# Fitting a minibinder to a MaoC family dehydratase

The surface covered by this binder is mostly a run of β-strands, with nonpolar side chains set among polar and charged ones and loops around the margins. It belongs to a MaoC family dehydratase from Pseudomonadota. The structures and binding effects described here are all computed, and none has been measured.

Target sequence: MAGLYFEDFEPGNVYRHEVTRTVTLADSIQFACLCMETEPTYIDEDWAKRNGRHGRIEVYPYYALAIVMAVQVTELTQGTTLGNLAMGGITFPHPVFPGDSLRGQTTILGKTVSKSKADRGVVEFFHEGFNQEGKLIASCMRKGMMLRRHPRV

Starting binder, 90 residues: MEELFEELVSLQKQIAAIRQKGAEDGKMSKKDLKRFISLLKQEMRVIRKIVKLNPSKEIYEEKHDLLVLNISFSANGFDDDDDGFFSGFN

The two are predicted to dock like this:
């Protein structure tokens, strides 16, 4: 239930997250519309059938990324993060389709103590999402500010 | 262009191998982690080259089945004075 503290993260640790979920067409279209997305591949099933690269509507990639980022929260960061400093290196190697089930994994790339604040440090996360066939559907590097369990004196 | 996509696929295969071993073990060795980080950096450099050439979305999807979103990245990785604070999801 609670997240980990800065001291708990060791570079090289790999967390396979237990939370999974199916993504539905309705949720994906709703998310895309909230974002004012107009690319028909994500919002127009008839268009995607006739013109889409894969001949079917695709799940909005930012929605899939949001799921990948969210599934790690209860295991890693809930109640112990001070926020995101940066996100980068985002890729979408394999498309997501309605009905796919997504699972996440996080690798700890490194960490850096805060020189100016005794109660925190920066953890470098690499988040990866996979579909039910084990194909990588999203990846993201993220720098998160994490509370220390024991502030420096 | 074609050479860049082939390089990208090769990097991704090497990354996947280390990822799977790390997932099975619950941890990457120091050697594997160092190589993993190096490969991730090389992958991003290749992706940036591909994006700079500005290929169409169809070319990306056909050649590599990849939609690339390149958000601002630090050239030195996540090197930050840690005086900054972002408020965001997570």
């Amino acid at each position: 239930m609670a997240g980990l503290y800065f001291e708990d993260f060791e570079p090289g640790n790999v967390y396979r997250h237990e939370v999974t979920r199916t993504v539905t067409l309705a949720d994906s279209i709703q998310f895309a519309c909230l974002c004012m997305e107009t690319e028909p591949t994500y919002i127009d099933e008839d268009w995607a059938k006739r013109n889409g690269r894969h001949g079917r509507i695709e799940v909005y990639p930012y929605y899939a990324l949001a799921i990948v980022m969210a599934v790690q929260v209860t295991e890693l960061t809930q109640g112990t993060t001070l926020g995101n400093l940066a996100m980068g290196g985002i890729t979408f190697p394999h498309p997501v389709f309605p009905g796919d089930s997504l699972r996440g994994q996080t690798t700890i790339l490194g960490k850096t103590v805060s020189k100016s604040k005794a109660d925190r440090g920066v953890v470098e996360f690499f988040h990866e999402g996979f579909n039910q066939e084990g194909k990588l559907i999203a990846s993201c590097m993220r720098k998160g500010m994490m509370l220390r369990r024991h502030p420096r004196v | 262009m074609e050479e860049l996509f082939e390089e990208l696929v090769s990097l991704q295969k090497q990354i996947a191998a280390i990822r799977q071993k790390g997932a099975e073990d619950g941890k990457m060795s120091k050697k594997d982690l160092k190589r993993f980080i190096s490969l991730l950096k090389q992958e991003m450099r290749v992706i940036r080259k591909i994006v700079k050439l500005n290929p169409s979305k169809e070319i990306y999807e056909e050649k590599h089945d990849l939609l690339v979103l390149n958000i601002s990245f630090s050239a030195n990785g996540f090197d930050d004075d840690d005086d900054g604070f972002f408020s965001g999801f997570n």

In the starting model, the binder's second helix lays Leu33, Phe36, Ile37 and Leu40 across a target patch that includes Leu109, Phe126 and Met141. Arg19, on the first helix, forms a salt bridge with target Glu128, while Leu69, on the second strand, rests against target Tyr62 and Phe92. Each round makes one or more replacements in the reference, meaning the best design so far, and is judged against it.

Round 1. D82E is predicted to be tolerated, with no real gain or loss. The replacement lengthens an acidic side chain in a binder loop by one carbon. Although the pose shifts, neither aspartate nor glutamate keeps a lasting contact with the target. The starting design remains the reference.

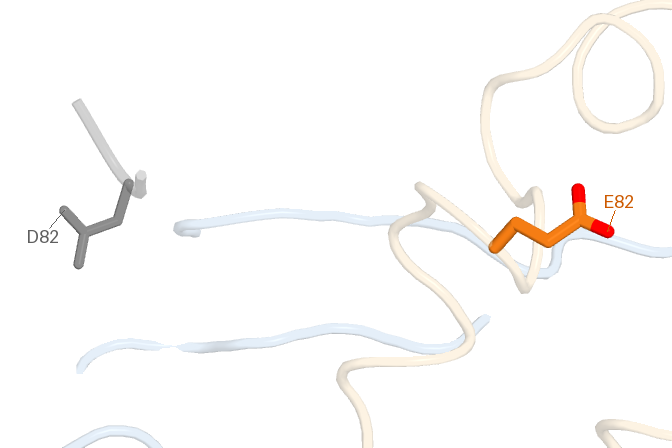
D82E, with the old binder laid onto the new pose and no target residue near enough to draw; close-ups show old side chains in gray, new ones in orange and target residues in blue. Dashes in these pictures mark polar contacts in a single prediction; a bond that most other predictions lack is treated as absent in the text.

Round 2. K57A is predicted to be neutral. This binder loop position has no steady partner on the target as either lysine or alanine. The pose moves and neighboring Glu58 gains a salt bridge with target Arg53, but there is no net benefit, and the replacement is dropped.

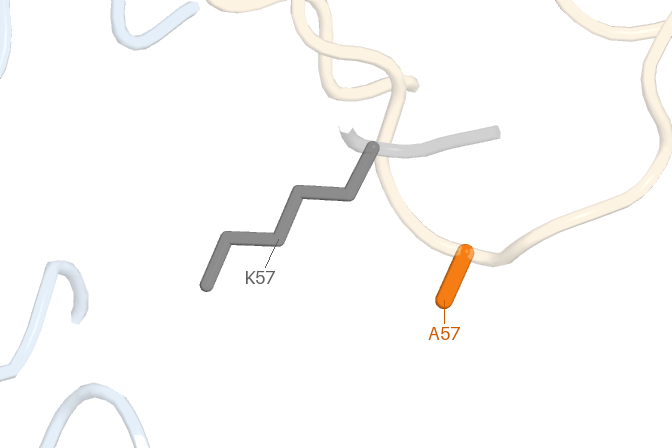
K57A, with the old binder laid onto the new pose and no target residue within drawing range.

Round 3. F85M leaves the predicted stability of the complex about where it was. Phe85, in a binder loop, has no stable contact, whereas the flexible methionine settles against target residues Leu82 through Leu85 and Met145. In the shifted pose, binder Asp80 and Phe86 also find partners. A larger interface need not score better, and the reference stands.

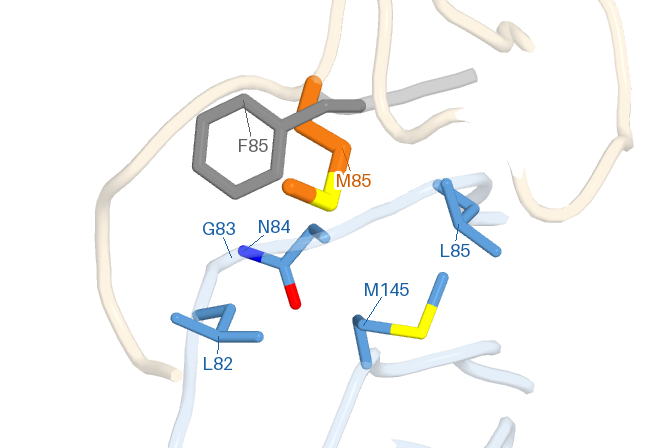
F85M beside target Leu82, Gly83, Asn84, Leu85 and Met145.

Round 4. D65S is predicted to be tolerated, without improving the design. Asp65, on the binder's second strand, only grazes target Pro93 and His94, and the smaller serine loses even that. There seems to be little to give up in this pose. Aspartate stays.

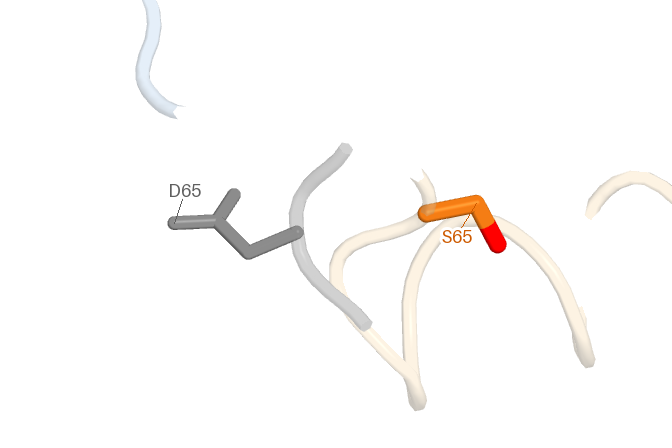
D65S, with the old binder laid onto the new pose and no target residue close enough to show.

Round 5. R19K + L40V + S72D is predicted to be severely damaging. The binder can no longer be placed with confidence, so its new contacts are unknown. In the reference, Arg19 pairs with target Glu128 and leans on Phe130, Leu40 covers Phe126 and Met141, and Ser72 brushes Met87 and Gly88. Valine is shorter than leucine and less suited to a helix, which could weaken the nonpolar patch, but any of the three replacements may contribute. All are discarded.

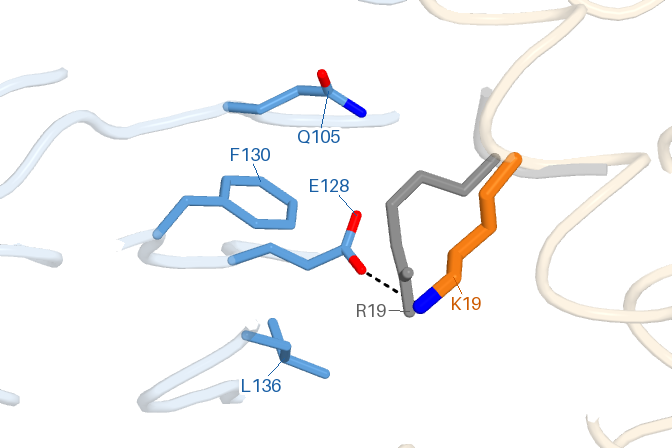
R19K with target Gln105, Glu128, Phe130 and Leu136.

Round 6. A23E + L67R + L69P is predicted to destabilize the complex. Ala23, on the first helix, touches target Arg16, and glutamate adds salt bridges to Arg16 and Arg103. On the second strand, Arg67 skims target Pro93 much as leucine skimmed Phe92. Pro69 loses the leucine's packing against target Tyr62 and hardly reaches Phe92, and the pose shifts. Proline lacks a backbone NH and fits strands poorly, making it a plausible culprit, though it is not tested alone. The reference is unchanged.

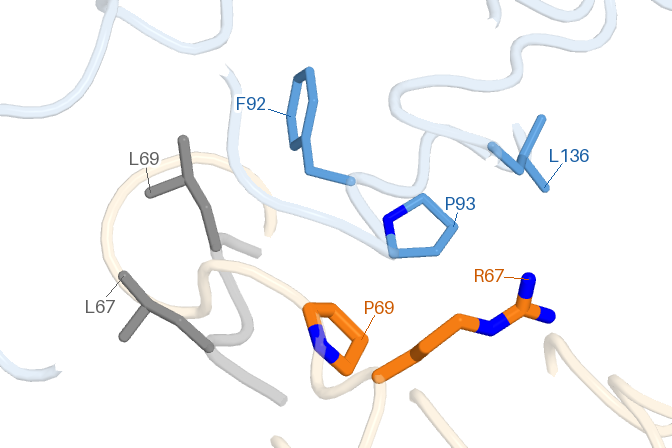
L67R + L69P near target Phe92, Pro93 and Leu136, with the old binder laid onto the new pose.

Round 7. L33V + L40K + D83H is predicted to destabilize the complex severely, leaving no reliable pose. In the reference, Leu33 sits against target Pro11, Gly12 and Leu109, while Asp83 has no steady contact. Lysine at 40 would bring a charge to the site where leucine covers target Phe126 and Met141. As in round 5, losing Leu40 accompanies a large setback, which suggests its importance without proving it. None of the three is kept.

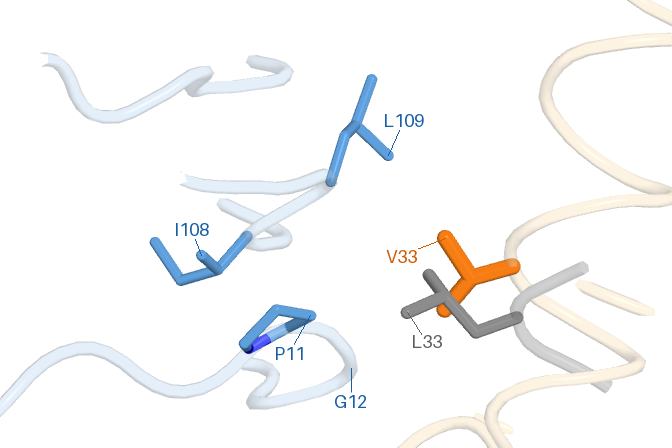
L33V with target Pro11, Gly12, Ile108 and Leu109.

Round 8. E58Y is predicted to be advantageous. Glu58, on the binder's first strand, has no steady contact in the reference. Tyrosine hydrogen-bonds to target Glu37 and packs against Glu37, Glu39 and Tyr42. Trading a negative charge for a ring with a hydrogen-bond donor probably suits this acidic spot. As the pose shifts, binder Lys57 also pairs with Glu37, Ile47 meets Thr91, and Tyr60 meets Arg53. This design becomes the reference.

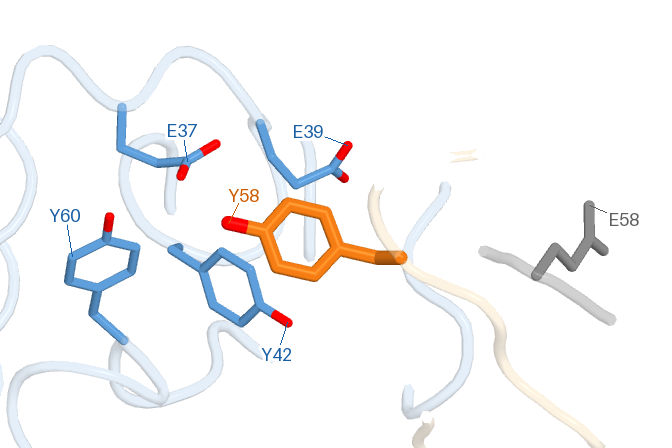
E58Y among target Glu37, Glu39, Tyr42 and Tyr60, with the old binder laid onto the new pose.

Round 9. L67Y is predicted to make little difference. In the current pose, Leu67 rests on target Phe92 and shares a backbone hydrogen bond with Pro93. Tyrosine keeps that bond and, in place of Phe92, reaches target His94 and Pro95 and hydrogen-bonds to Arg53, His54 and Glu58. The pose moves, however, and binder Tyr58, Tyr60 and Leu69 each lose a contact. Gains and losses may cancel, and the reference keeps its leucine.

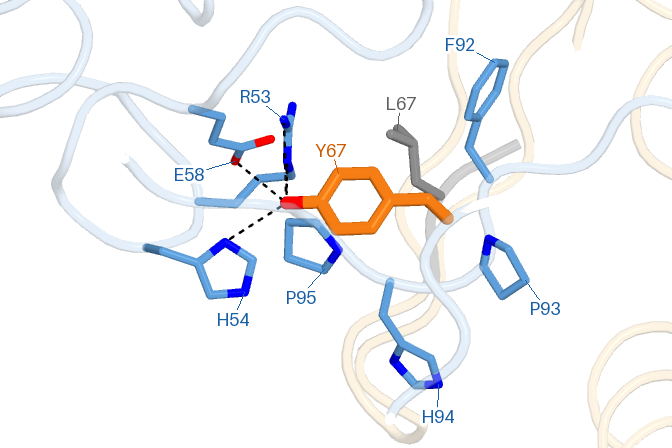
L67Y with target Arg53, His54, Glu58 and Phe92 through Pro95.

Round 10. R19S + L33F + L67M is predicted to stabilize the complex. Ser19 gives up the arginine's salt bridge and its contact with target Phe130, instead hydrogen-bonding to Gln105 and Glu128. Phe33 offers a larger nonpolar face to the same Pro11, Gly12 and Leu109. Met67 touches target Pro61 as well as Phe92, and its backbone bond moves from Pro93 to Phe92. The pose shifts, bringing binder Gln12 to Thr91 and Pro93, and Ile15 to Phe126, while a few contacts lapse, including the Lys57 salt bridge. The small serine may let the first helix sit closer, but the credit cannot be divided. All three enter the reference.

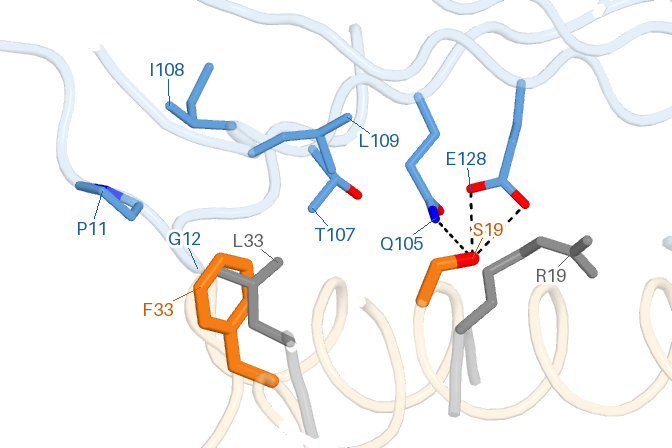
R19S + L33F with target Pro11, Gly12, Gln105, Thr107, Ile108, Leu109 and Glu128.

Round 11. F36K is predicted to be damaging. Phe36, on the second helix, covers target Thr107, Leu109 and Phe126. Lysine still touches Phe126, and gains a hydrogen bond to Thr107 and a salt bridge with Glu128, but lets go of Leu109. Contacts also rearrange along the first helix, where Ser19 loses a hydrogen bond to target Gln105. The new polar interactions apparently cannot repay the loss of the ring, so phenylalanine stays.

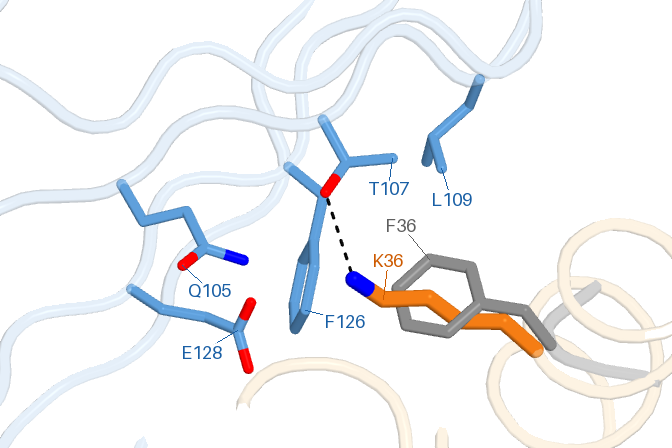
F36K with target Gln105, Thr107, Leu109, Phe126 and Glu128.

Round 12. With E61S, the complex is predicted to become more stable. Glu61, on the binder's first strand, touched target Arg53 at the start but has no steady contact by now, and neither does serine. The contacts do not explain the gain. Ser61 is carried forward in the new reference.

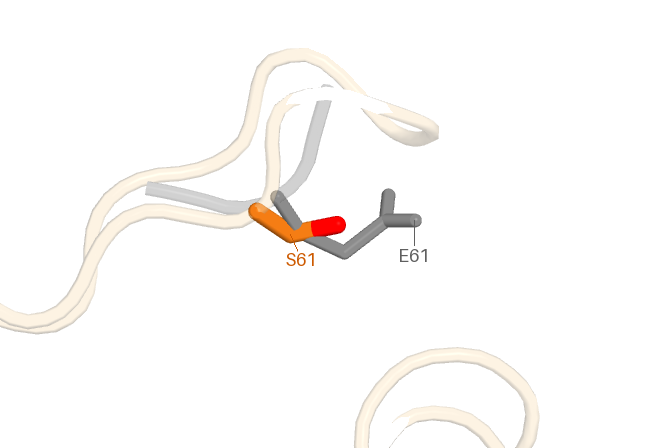
E61S, with no target residue near enough to appear.

Round 13. F78L is predicted to be tolerated, with essentially no change. In this binder loop, phenylalanine lies against target Leu85 and Met145, while leucine reaches only Leu85. The smaller nonpolar side chain seems sufficient, but offers no reason to update the reference.

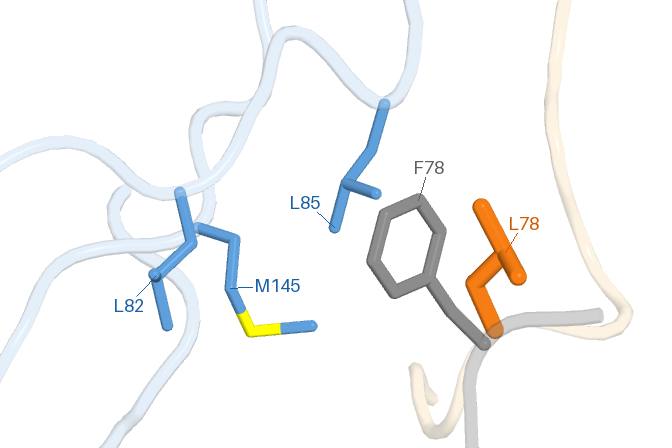
F78L beside target Leu82, Leu85 and Met145.

Round 14. G26A is predicted to be neutral. This binder loop residue hydrogen-bonds to target Val14 backbone to backbone, which alanine can do as well. Nearby Ala23 loses its packing against target Val14 and Gln105, at no evident cost. Glycine is retained.

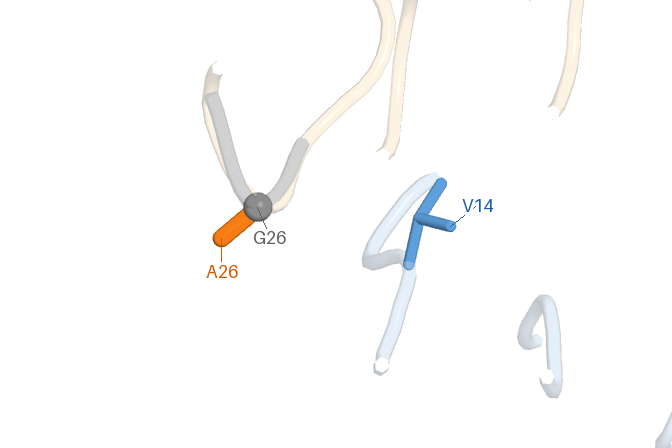
G26A next to target Val14.

Round 15. Q12R + A75S + F85H is predicted to destabilize the complex. On the first helix, Arg12 abandons the glutamine's contacts with target Thr91 and Pro93 for a salt bridge with Glu128. Ser75 keeps the loop's backbone bond to target Leu85 but loses the alanine's packing there. His85 makes a backbone hydrogen bond to target Lys143, where phenylalanine only brushed Leu109 and Glu124. Elsewhere, a few contacts form, but binder Leu40 parts from Met141 and Phe73 from Leu85. Lost nonpolar packing may explain the decline, though no single replacement can be blamed. The set is rejected.

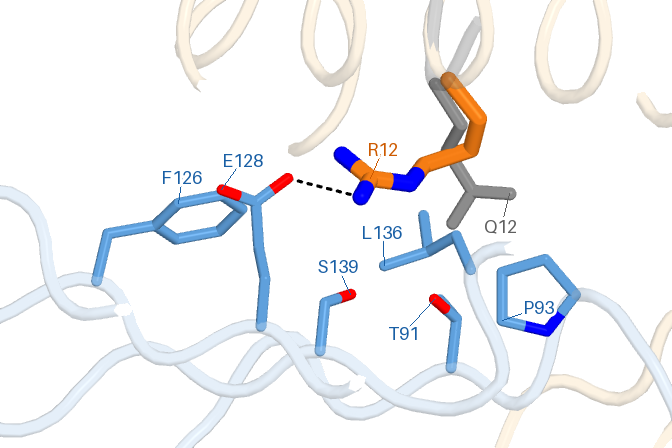
Q12R with target Thr91, Pro93, Phe126, Glu128, Leu136 and Ser139.

The best design overall comes from round 12 and carries R19S + L33F + E58Y + E61S + L67M. It is predicted to form a much more stable complex than the starting binder, with a confidently modelled interface.

Final binder: MEELFEELVSLQKQIAAISQKGAEDGKMSKKDFKRFISLLKQEMRVIRKIVKLNPSKYIYSEKHDLMVLNISFSANGFDDDDDGFFSGFN

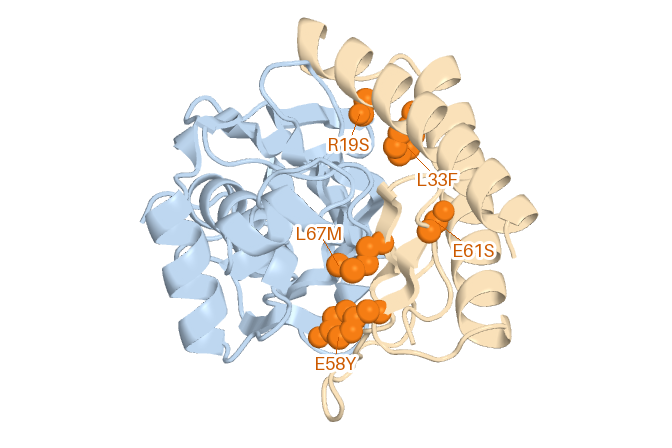
The whole final complex, with the target in pale blue, the binder in pale orange and side chains that differ from the start as orange spheres.

For this target, the predictions favor large nonpolar side chains at binder positions 33, 36 and 40, covering the patch around target Leu109, Phe126 and Met141, with support from Ile37 and Met44. The evidence is most direct for Phe36. On the first helix, the favored design has neutral polar residues, with Gln12 bonding to target Thr91 and Ser19 to Gln105 and Glu128. Tyrosine is preferred to glutamate at 58, although its partner in the final model is target Tyr62, and serine is preferred at 61 for reasons that remain unclear.

Binder Met67, Leu69, Phe73 and Ala75 combine nonpolar packing with backbone hydrogen bonds along the target stretch from Leu85 to Phe92, while Gly26 and Met28 bond to the backbones of Val14 and Gly12. The models argue against lysine at 36 and, less directly, against shrinking or charging position 40 or putting proline at 69. Above all, they discourage giving up nonpolar packing to gain a salt bridge.